Engineer: The target is the Rieske iron-sulfur subunit of the cytochrome bc1 complex: MTTRATRRTVLLASGAVALAVGCGSEDGGAGTPSDTAEGGGTPGQELLPVADVPVGGGRVLQAEEIVVTQPEEGEFKAFSAVCTHQRCLVSEVADGTINCPCHGSRFRVADGSVERGPATRPLPEERITVDGNTVRRA

The starting design is an antibody Fv: VH: QVQLQQPGAELVKPGASVKLSCKASGYTFDDSDSHWVKQRPGRGLEWIGRIHFLTDDIAYNEKFKSKATLQVDKPSSTAYMQLSSLTSEDSAVYYCARTASPEYYGFGYWGQGTTLTVSS VL: QAVVTQESALTTSPGETVTLTCRSSTGAVTRINYANWVQEKPDHLFTGLIGGTSNRIPGVPARFSGSLIGDKAALTITGGQTEDEAIYFCALMYKRFWVFGGGTKLTVL

Structure prediction before any mutation:
């Protein structure tokens, strides 16, 4: 019953994670429509150890432009780290939100939805898998 | 063509306050930041702070937090910086700078600066 | 408090490529520092060149490019010209606050 859960549960548990891999909605980039998901990284790329993702929090991976969250223990999600307001990179995850330093937008760790503007659109979801003790780009 | 117009000079007495202005023309996007920068002779540039025209979100350099107050007036496309309790240390050239495009956070367009002289 | 360090002076010749660097005291410069490059010409004439590490401000000549090289932000002038003689400042953002470097005086001989 639980044997299939480790690698696929992260995708299923997030529901919205079905949004896909490298959903480089062009709106999630530098504000130009040409920012596509095709530059969203290499499938299978190791992102970080599971142990490095705080429960109820997350970790921003600057080079990969991805934020990985753990809203509840064992539930992992990922979003573009590119703020939907003016394409600044989010810099921290604190107190249940993913925080953009430029103008103070905040996004919820659970689903990337806007908690505080000026951003009006959620962070695009990124597809990930959990392979043993490692979070990987799907 | 974007121009940021600042008064060329201001002469004020110690202990007074002054309100410096920066009026944009040819600039149509208001989801942008207005920055203020201090330059003294032989010293580099010091970032004072910025204010976002649309949201009024403000960030200050801690060094200037009790010295400067930033404001904007959207109808006139004008940013203001008030400097209080002036001393000779406040004598400098003060620049405003604006974000050049919606995609790039930073210092795209610059005014020519206001030379502030604090002298008794 | 973060300190941003640049070469104090560099000399180049017309047609040559020169690279200016911008170092952070807090560690490697990355895209979250939004490196900006600004040119100051005589009589306090400031012009933005590069924002967001590598994005050229509209109207800036293509010979100016921004990048990250190693742990630093860099401004590269490819095929420099005599009118490029100026002082070049970088600025790095730390969360919500900006710090300017001391500026690099570029001489074109």
């Amino acid at each position: 019953m639980t044997t299939r859960a480790t690698r696929r549960t992260v995708l299923l548990a997030s529901g919205a994670v079905a949004l896909a891999v490298g959903c480089g909605s062009e709106d999630g980039g530098a504000g130009t429509p040409s920012d596509t998901a095709e530059g969203g990284g290499t499938p299978g790329q190791e992102l970080l150890p599971v142990a490095d993702v705080p429960v109820g929090g997350g970790r921003v991976l600057q080079a990969e432009e991805i934020v990985v969250t753990q809203p509840e223990e064992g539930e992992f999600k990922a979003f573009s780290a590119v703020c939907t307001h003016q394409r600044c990179l989010v810099s921290e995850v604190a107190d249940g939100t993913i925080n953009c330093p430029c103008h103070g937008s905040r996004f919820r760790v659970a689903d990337g939805s806007v908690e505080r503007g000026p951003a009006t659109r959620p962070l695009p979801e990124e597809r990930i898998t959990v392979d043993g003790n490692t979070v990987r780009r799907a | 063509q974007v121009q940021l117009q600042q008064p060329g000079a201001e002469l004020v007495k110690p202990g007074a306050s002054v309100k410096l202005s920066c009026k944009a023309s040819g600039y149509t996007f208001d989801d942008s930041d207005s920055h203020w920068v201090k330059q003294r002779p032989g010293r580099g540039l010091e970032w004072i702070g910025r204010i976002h025209f649309l949201t009024d979100d403000i960030a200050y350099n801690e060094k200037f937090k009790s010295k400067a107050t930033l404001q904007v007036d959207k109808p006139s496309s004008t940013a203001y910086m008030q400097l209080s309790s002036l001393t000779s240390e406040d004598s400098a050239v003060y620049y405003c700078a604006r974000t050049a495009s919606p995609e790039y956070y930073g210092f795209g367009y610059w005014g020519q600066g206001t030379t502030l002289t604090v002298s008794s | 408090q973060a300190v941003v360090t640049q070469e104090s002076a560099l000399t180049t010749s017309p047609g040559e490529t020169v690279t200016l660097t911008c170092r952070s005291s807090t560690g490697a410069v990355t895209r979250i520092n939004y490196a900006n490059w600004v040119q100051e010409k005589p009589d306090h004439l400031f012009t933005g060149l590069i924002g967001g590490t590598s994005n050229r401000i509209p109207g800036v000549p293509a010979r100016f490019s921004g990048s990250l090289i190693g742990d630093k932000a860099a401004l590269t002038i490819t095929g420099g010209q005599t009118e490029d003689e100026a002082i070049y400042f970088c600025a790095l953002m730390y969360k919500r606050f900006w710090v300017f470097g001391g500026g690099t005086k570029l001489t074109v001989l």

How does it sit?

Analyst: Structures and binding changes alike are computed, not measured, and reflect how a prediction model judges each variant's interface. Numbering is sequential along each chain, and residues without a VH or VL label are the target's.

VH Asp31 hydrogen-bonds to His85, VH Asp33 to His103, and VH Arg50 to the backbone of Cys102. VH Tyr105 lies against Cys88, Cys102 and His103. The light chain covers Gln62, Leu89 and Pro101, and VL Arg31 forms a salt bridge with Glu65.

Engineer: What does VL Tyr34 to Arg, in CDR-L1, do?

Analyst: It is expected to enhance affinity, and the variant becomes the parent sequence. The tyrosine rests against Cys88 and Cys102 and hydrogen-bonds to the Leu89 backbone. In a shifted pose, the arginine lies along Arg87 and bonds to its backbone instead. A long, flexible hydrogen-bond donor may suit this loop's exposed backbone.

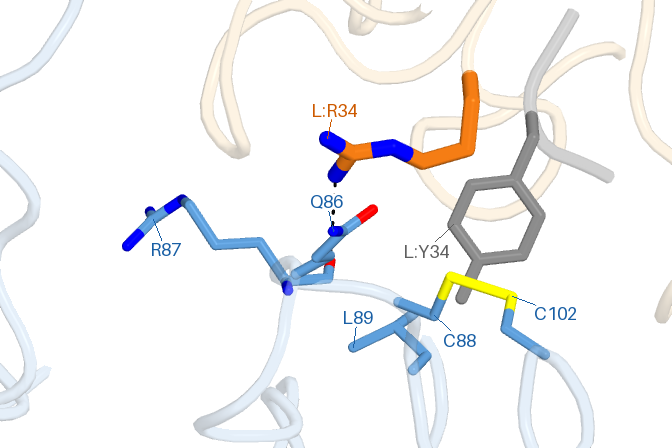
VL Tyr34 to Arg near Arg87, Cys88 and Leu89, with the old side chain gray, the new one orange and target residues blue. Throughout, dashed lines are the polar contacts of just the one model drawn; the discussion ignores those that don't recur across predictions.

Engineer: What about VH His52 to Asp, in CDR-H2?

Analyst: It ranks far lower. The histidine sits against His103 and Pro118, whereas the variant cannot be placed reliably. A short, charged side chain probably covers those rings poorly and is costly to bury.

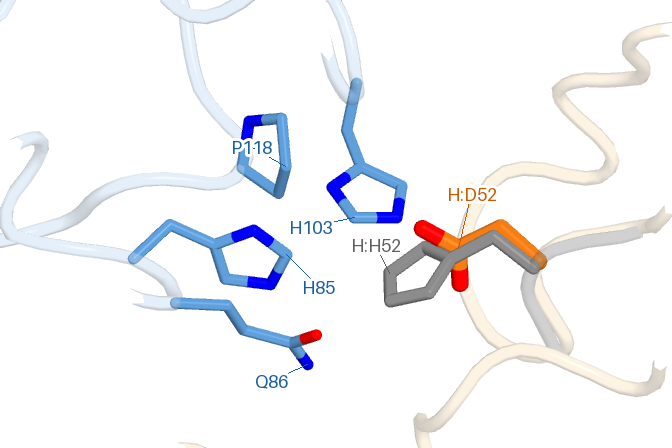
VH His52 to Asp, overlaid on the parent's pose near His103 and Pro118.

Engineer: And VH Asp33 to Arg, in CDR-H1?

Analyst: Predicted binding is sharply reduced. The aspartate touches and hydrogen-bonds to His103, and no dependable pose emerges with arginine. Reversing the charge and adding bulk likely disrupts that close pairing.

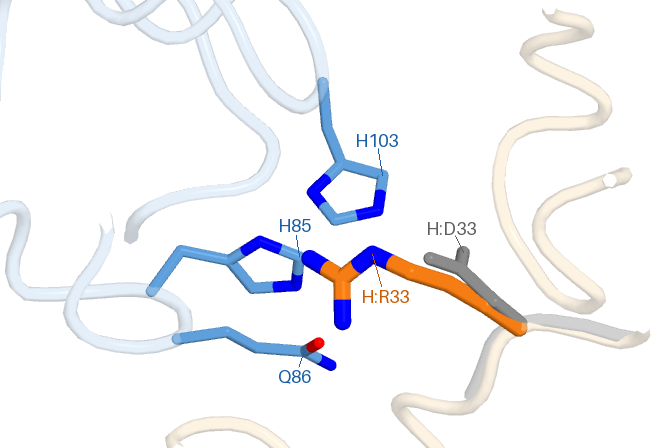
VH Asp33 to Arg, overlaid on the parent's pose near His85 and His103.

Engineer: In the same loop, how does VH Asp31 to Asn fare?

Analyst: It is predicted to bind much worse. The aspartate lies against His85 and hydrogen-bonds to it, with a backbone hydrogen bond to Gln86 as well. The variant's placement is uncertain. Since asparagine has nearly the same shape, the negative charge or second acceptor oxygen may be what matters.

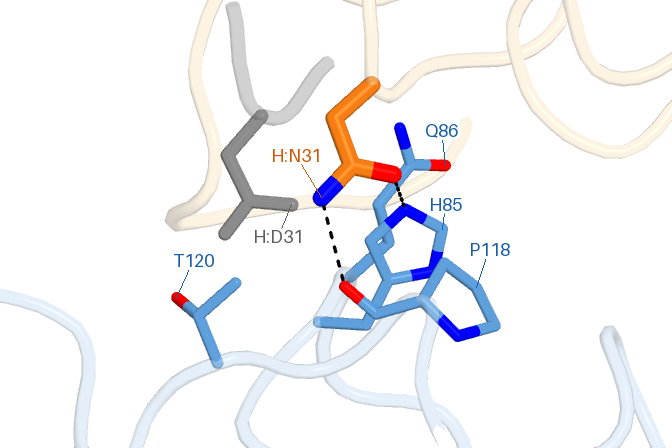
VH Asp31 to Asn, with His85 and Gln86.

Engineer: What happens with VH Tyr105 to Arg, in CDR-H3?

Analyst: The modelled interface deteriorates badly. The tyrosine spans Gln86, Cys88 and His103 in the parent sequence, while the variant has no trustworthy pose. A broad aromatic ring plausibly fits this surface better than a flexible, charged chain.

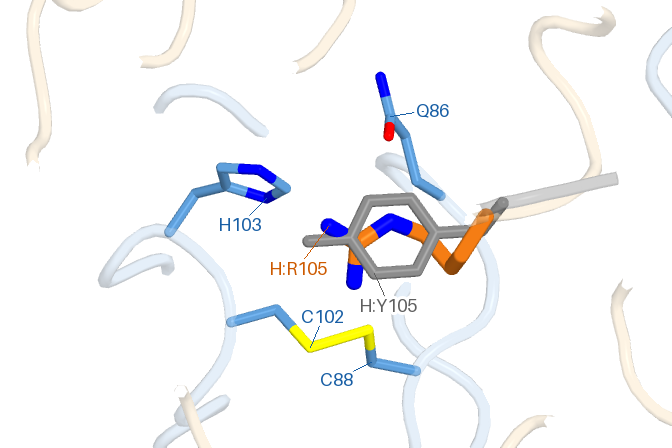
VH Tyr105 to Arg, overlaid on the parent's pose near Gln86, Cys88 and His103.

Engineer: This round pairs VH Thr55 to Arg, in CDR-H2, with VH Ser101 to Thr, in CDR-H3. What follows?

Analyst: The pair ranks far lower. VH Thr55 only grazes Pro118, and VH Ser101 has no consistent target contact. With the variant's pose unresolved, those sparse contacts do not explain the drop or single out either mutation.

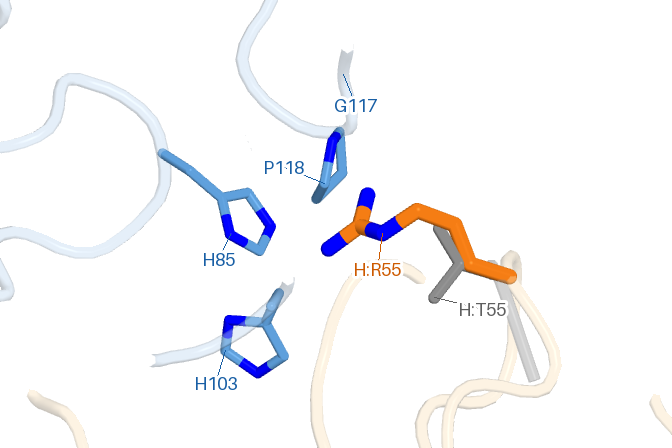
VH Thr55 to Arg, overlaid on the parent's pose near Gly117 and Pro118.

Engineer: How about VH Asp31 to Gly together with VH Tyr104 to Glu, in CDR-H3?

Analyst: They are expected to reduce affinity greatly. Glycine removes the carboxylate that bonds to His85, while VH Tyr104 has no stable target contact to lose. The variant finds no convincing pose. That fits the asparagine result at VH position 31, although the new glutamate could also contribute.

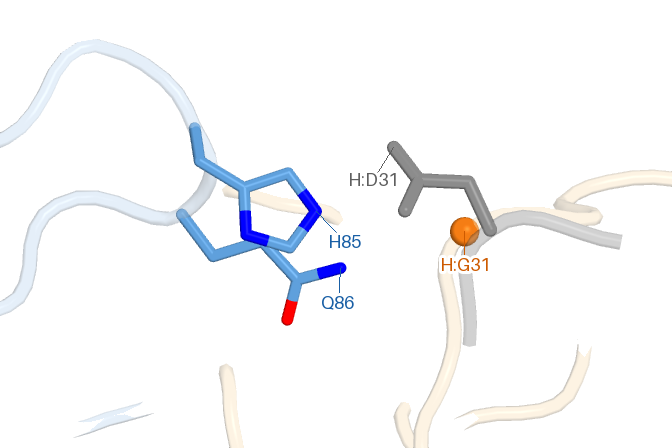
VH Asp31 to Gly, overlaid on the parent's pose near His85 and Gln86.

Engineer: What does VH His52 to Leu give?

Analyst: Predicted binding is improved, and the mutation joins VL Arg34 in the parent sequence. Leucine keeps the histidine's contacts with His103 and Pro118 and also reaches His85. The pose shifts, and VH Tyr105 leaves Gln86. Set beside the aspartate result, this suggests that these target rings favor a nonpolar partner.

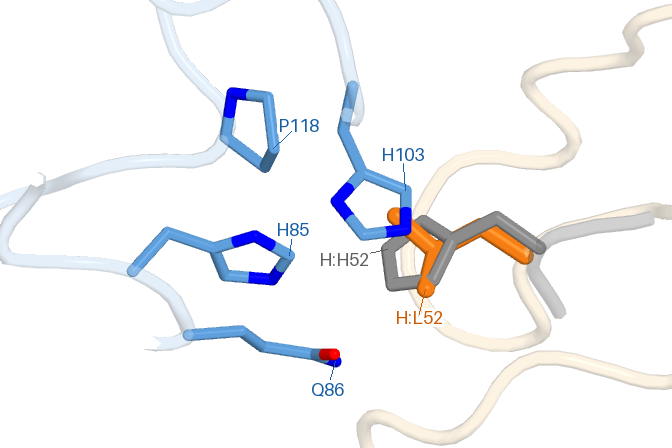
VH His52 to Leu, with His85, His103 and Pro118.

Engineer: And VH Leu54 to Glu, nearby in CDR-H2?

Analyst: That ranks much lower. The leucine just brushes Pro118, and the glutamate finds no lasting partner. The binder shifts, losing the hydrogen bonds from VH Asp31 to His85 and from VH Arg50 to Cys102, plus the packing of VH Asp33 against His103. Another negative charge near the binder's aspartates may unsettle the whole arrangement.

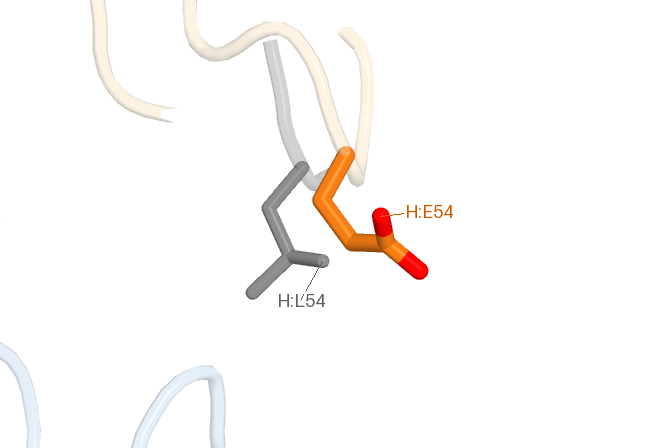
VH Leu54 to Glu, with the old binder overlaid on the new pose and no target residue close enough to draw.

Engineer: What comes of VH Asp33 to Ser with VL Arg34 to Leu?

Analyst: The modelled interface deteriorates severely. Serine hardly reaches His103 and loses the hydrogen bond, while leucine keeps contact with Cys88 but cannot bond to the Arg87 backbone. VH Leu52 also leaves His85 and Pro118, and VL Arg31 settles against Glu65 but nears the like-charged Arg87. Either lost bond could matter, and this round cannot separate them.

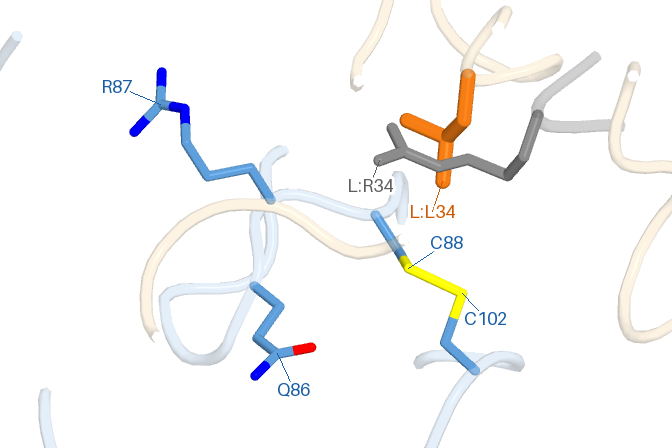
VL Arg34 to Leu, with Arg87 and Cys88.

Engineer: And VH Ser32 to Tyr, in CDR-H1, with VH Arg50 to Leu, in CDR-H2?

Analyst: This variant is predicted to bind far worse, and its pose is unreliable. VH Ser32 makes no regular target contact, while VH Arg50 donates a hydrogen bond to the Cys102 backbone, which a leucine side chain cannot do. That loss, crowding by the tyrosine, or both may be responsible.

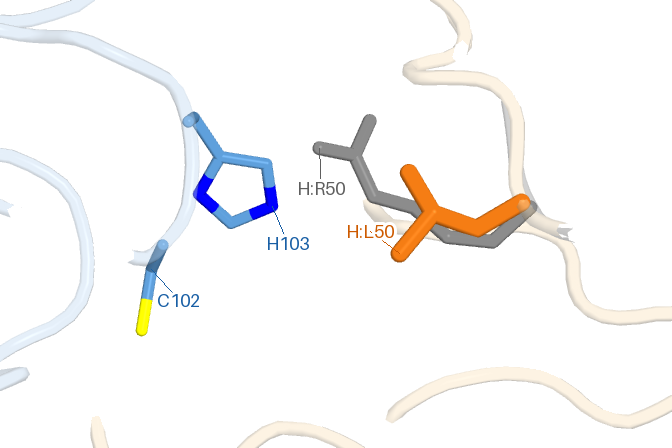
VH Arg50 to Leu, overlaid on the parent's pose near Cys102 and His103.

Engineer: How does VL Arg31 to Tyr, in CDR-L1, compare?

Analyst: It ranks lower. The salt bridge with Glu65 gives way to a glancing contact with Leu89, and the pose shifts. The neutral ring apparently offers too little to replace the charge pair.

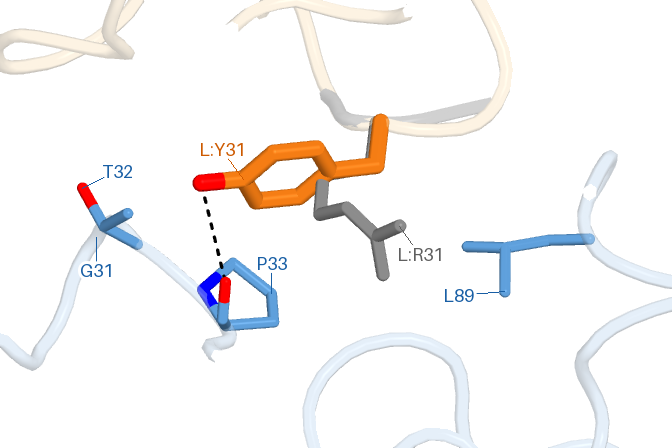
VL Arg31 to Tyr near target Thr32, Pro33 and Leu89, with the old binder overlaid on the new pose.

Engineer: What about VH Asp33 to Thr?

Analyst: Predicted binding is reduced. Threonine still hydrogen-bonds to His103 but no longer nestles against it. A neutral hydroxyl on a branched side chain seems only a partial substitute for the carboxylate.

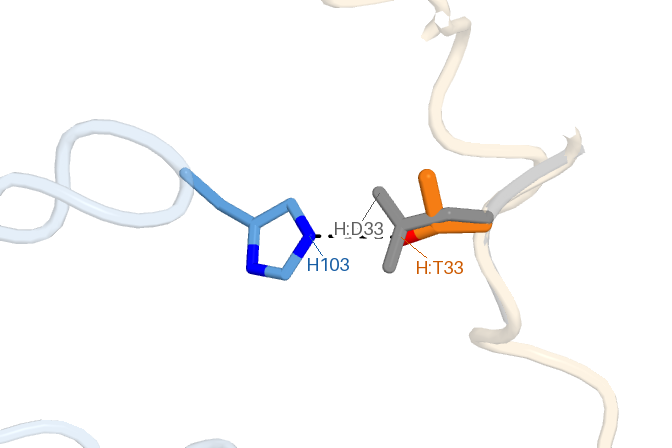
VH Asp33 to Thr beside His103, with the old binder overlaid on the new pose.

Engineer: What does VH Thr55 to Arg do alone?

Analyst: It is expected to reduce affinity. Where threonine skims Pro118, arginine presses against it and bonds to its backbone, but VH Asp31 loses its packing against His85. A gain at the edge may come at the expense of a more valuable fit.

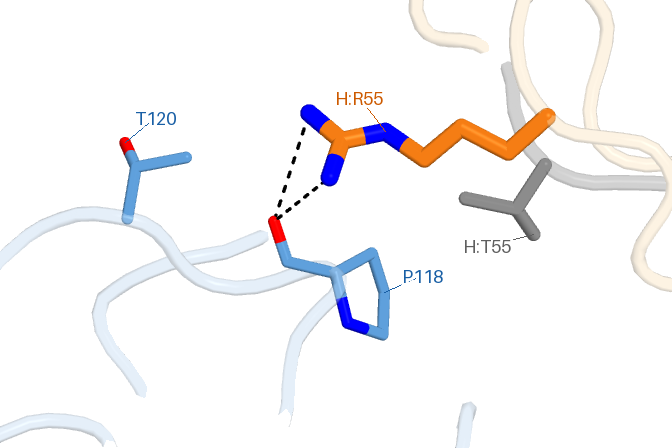
VH Thr55 to Arg, with Pro118 and Thr120.

Engineer: And VH Asp33 to Glu?

Analyst: It ranks far lower. Glutamate touches and hydrogen-bonds to His103 just as aspartate does, so the contacts do not explain the result. Its extra length might strain the geometry, and charge alone is evidently insufficient.

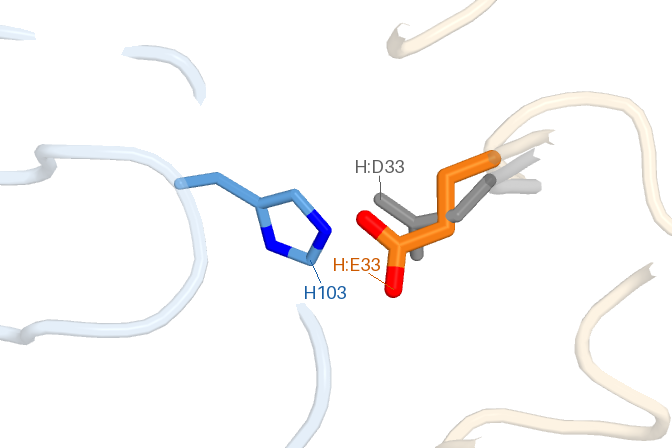
VH Asp33 to Glu beside His103, with the old binder overlaid on the new pose.

Engineer: How does VH Leu52 to Gln fare?

Analyst: It is predicted to bind worse. Glutamine keeps the contact with His103 but gives up His85 and Pro118. In the shifted pose VH Tyr105 gains a hydrogen bond to His103, which does not make up the difference. This again points to a nonpolar preference at VH position 52.

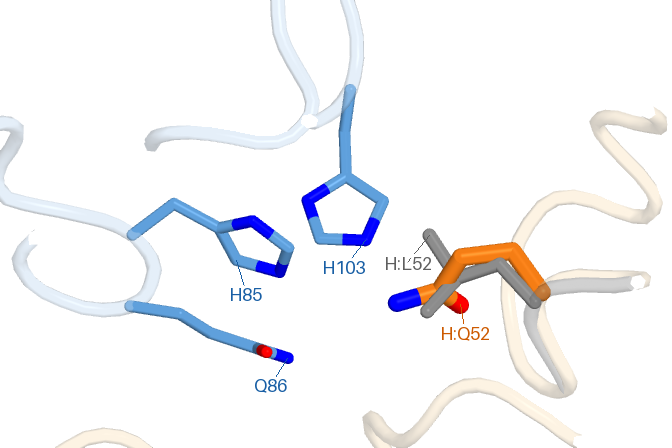
VH Leu52 to Gln near His85 and His103, with the old binder overlaid on the new pose.

Engineer: What about VL Lys95 to Asn with VL Arg96 to Gln, both in CDR-L3?

Analyst: The modelled interface improves, and both enter the parent sequence. VL Asn95 only brushes Pro101, as the lysine does. VL Gln96 replaces the arginine's faint contacts at Pro101 and Cys102 with a backbone-to-backbone hydrogen bond to Pro101 and packing against His103.

Elsewhere, VL Arg31 gains a bond to the Gln62 backbone and packs against Glu65, while VL Arg34 gains contact with Cys102 but loses its bond to Arg87. VH Arg50 loses its bond to Cys102, and VH Asp31 its packing against His85. Shorter, neutral side chains may let the loop sit closer, but neither mutation can be credited alone.

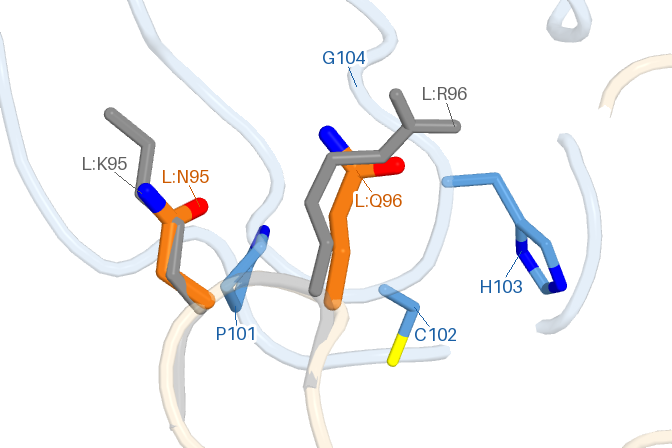
VL Lys95 to Asn and VL Arg96 to Gln near Pro101, Cys102 and His103, with the old binder overlaid on the new pose.

Engineer: Which design ranks highest overall?

Analyst: The one carrying VH His52 to Leu, VL Tyr34 to Arg, VL Lys95 to Asn and VL Arg96 to Gln. It ranks far higher than the start, and its interface is predicted with moderate confidence.

Its sequence is: VH: QVQLQQPGAELVKPGASVKLSCKASGYTFDDSDSHWVKQRPGRGLEWIGRILFLTDDIAYNEKFKSKATLQVDKPSSTAYMQLSSLTSEDSAVYYCARTASPEYYGFGYWGQGTTLTVSS VL: QAVVTQESALTTSPGETVTLTCRSSTGAVTRINRANWVQEKPDHLFTGLIGGTSNRIPGVPARFSGSLIGDKAALTITGGQTEDEAIYFCALMYNQFWVFGGGTKLTVL

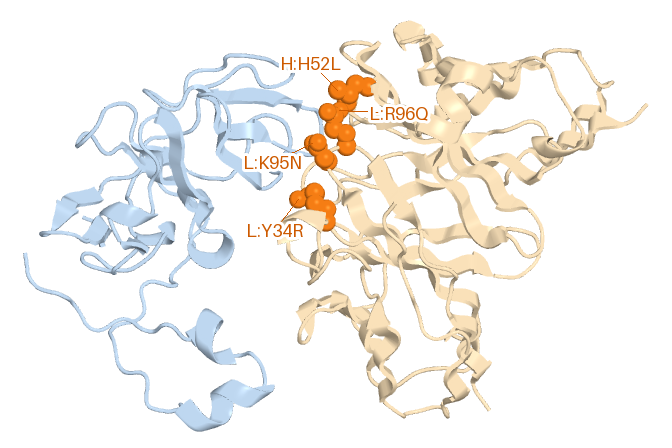
The whole final complex, with the target pale blue, the binder pale orange and side chains that differ from the start as orange spheres.

Engineer: What does this target want from a binder?

Analyst: The predictions favor an interface built around His85 and His103, with aspartates at VH positions 31 and 33 to hydrogen-bond to them. Nonpolar VH Leu52 spans both rings and Pro118, and aromatic VH Tyr105 covers Cys102 and His103. On the light chain, they favor VL Arg31 opposite Glu65, VL Arg34 beside Cys88 and Cys102, and the neutral amides VL Asn95 and VL Gln96, taken together, near Pro101.

They disfavor replacing either aspartate, even with a close relative such as asparagine at VH position 31 or glutamate at VH position 33. They also argue against polar side chains at VH position 52, glutamate at VH position 54, arginine at VH positions 55 or 105, and giving up the salt bridge to Glu65.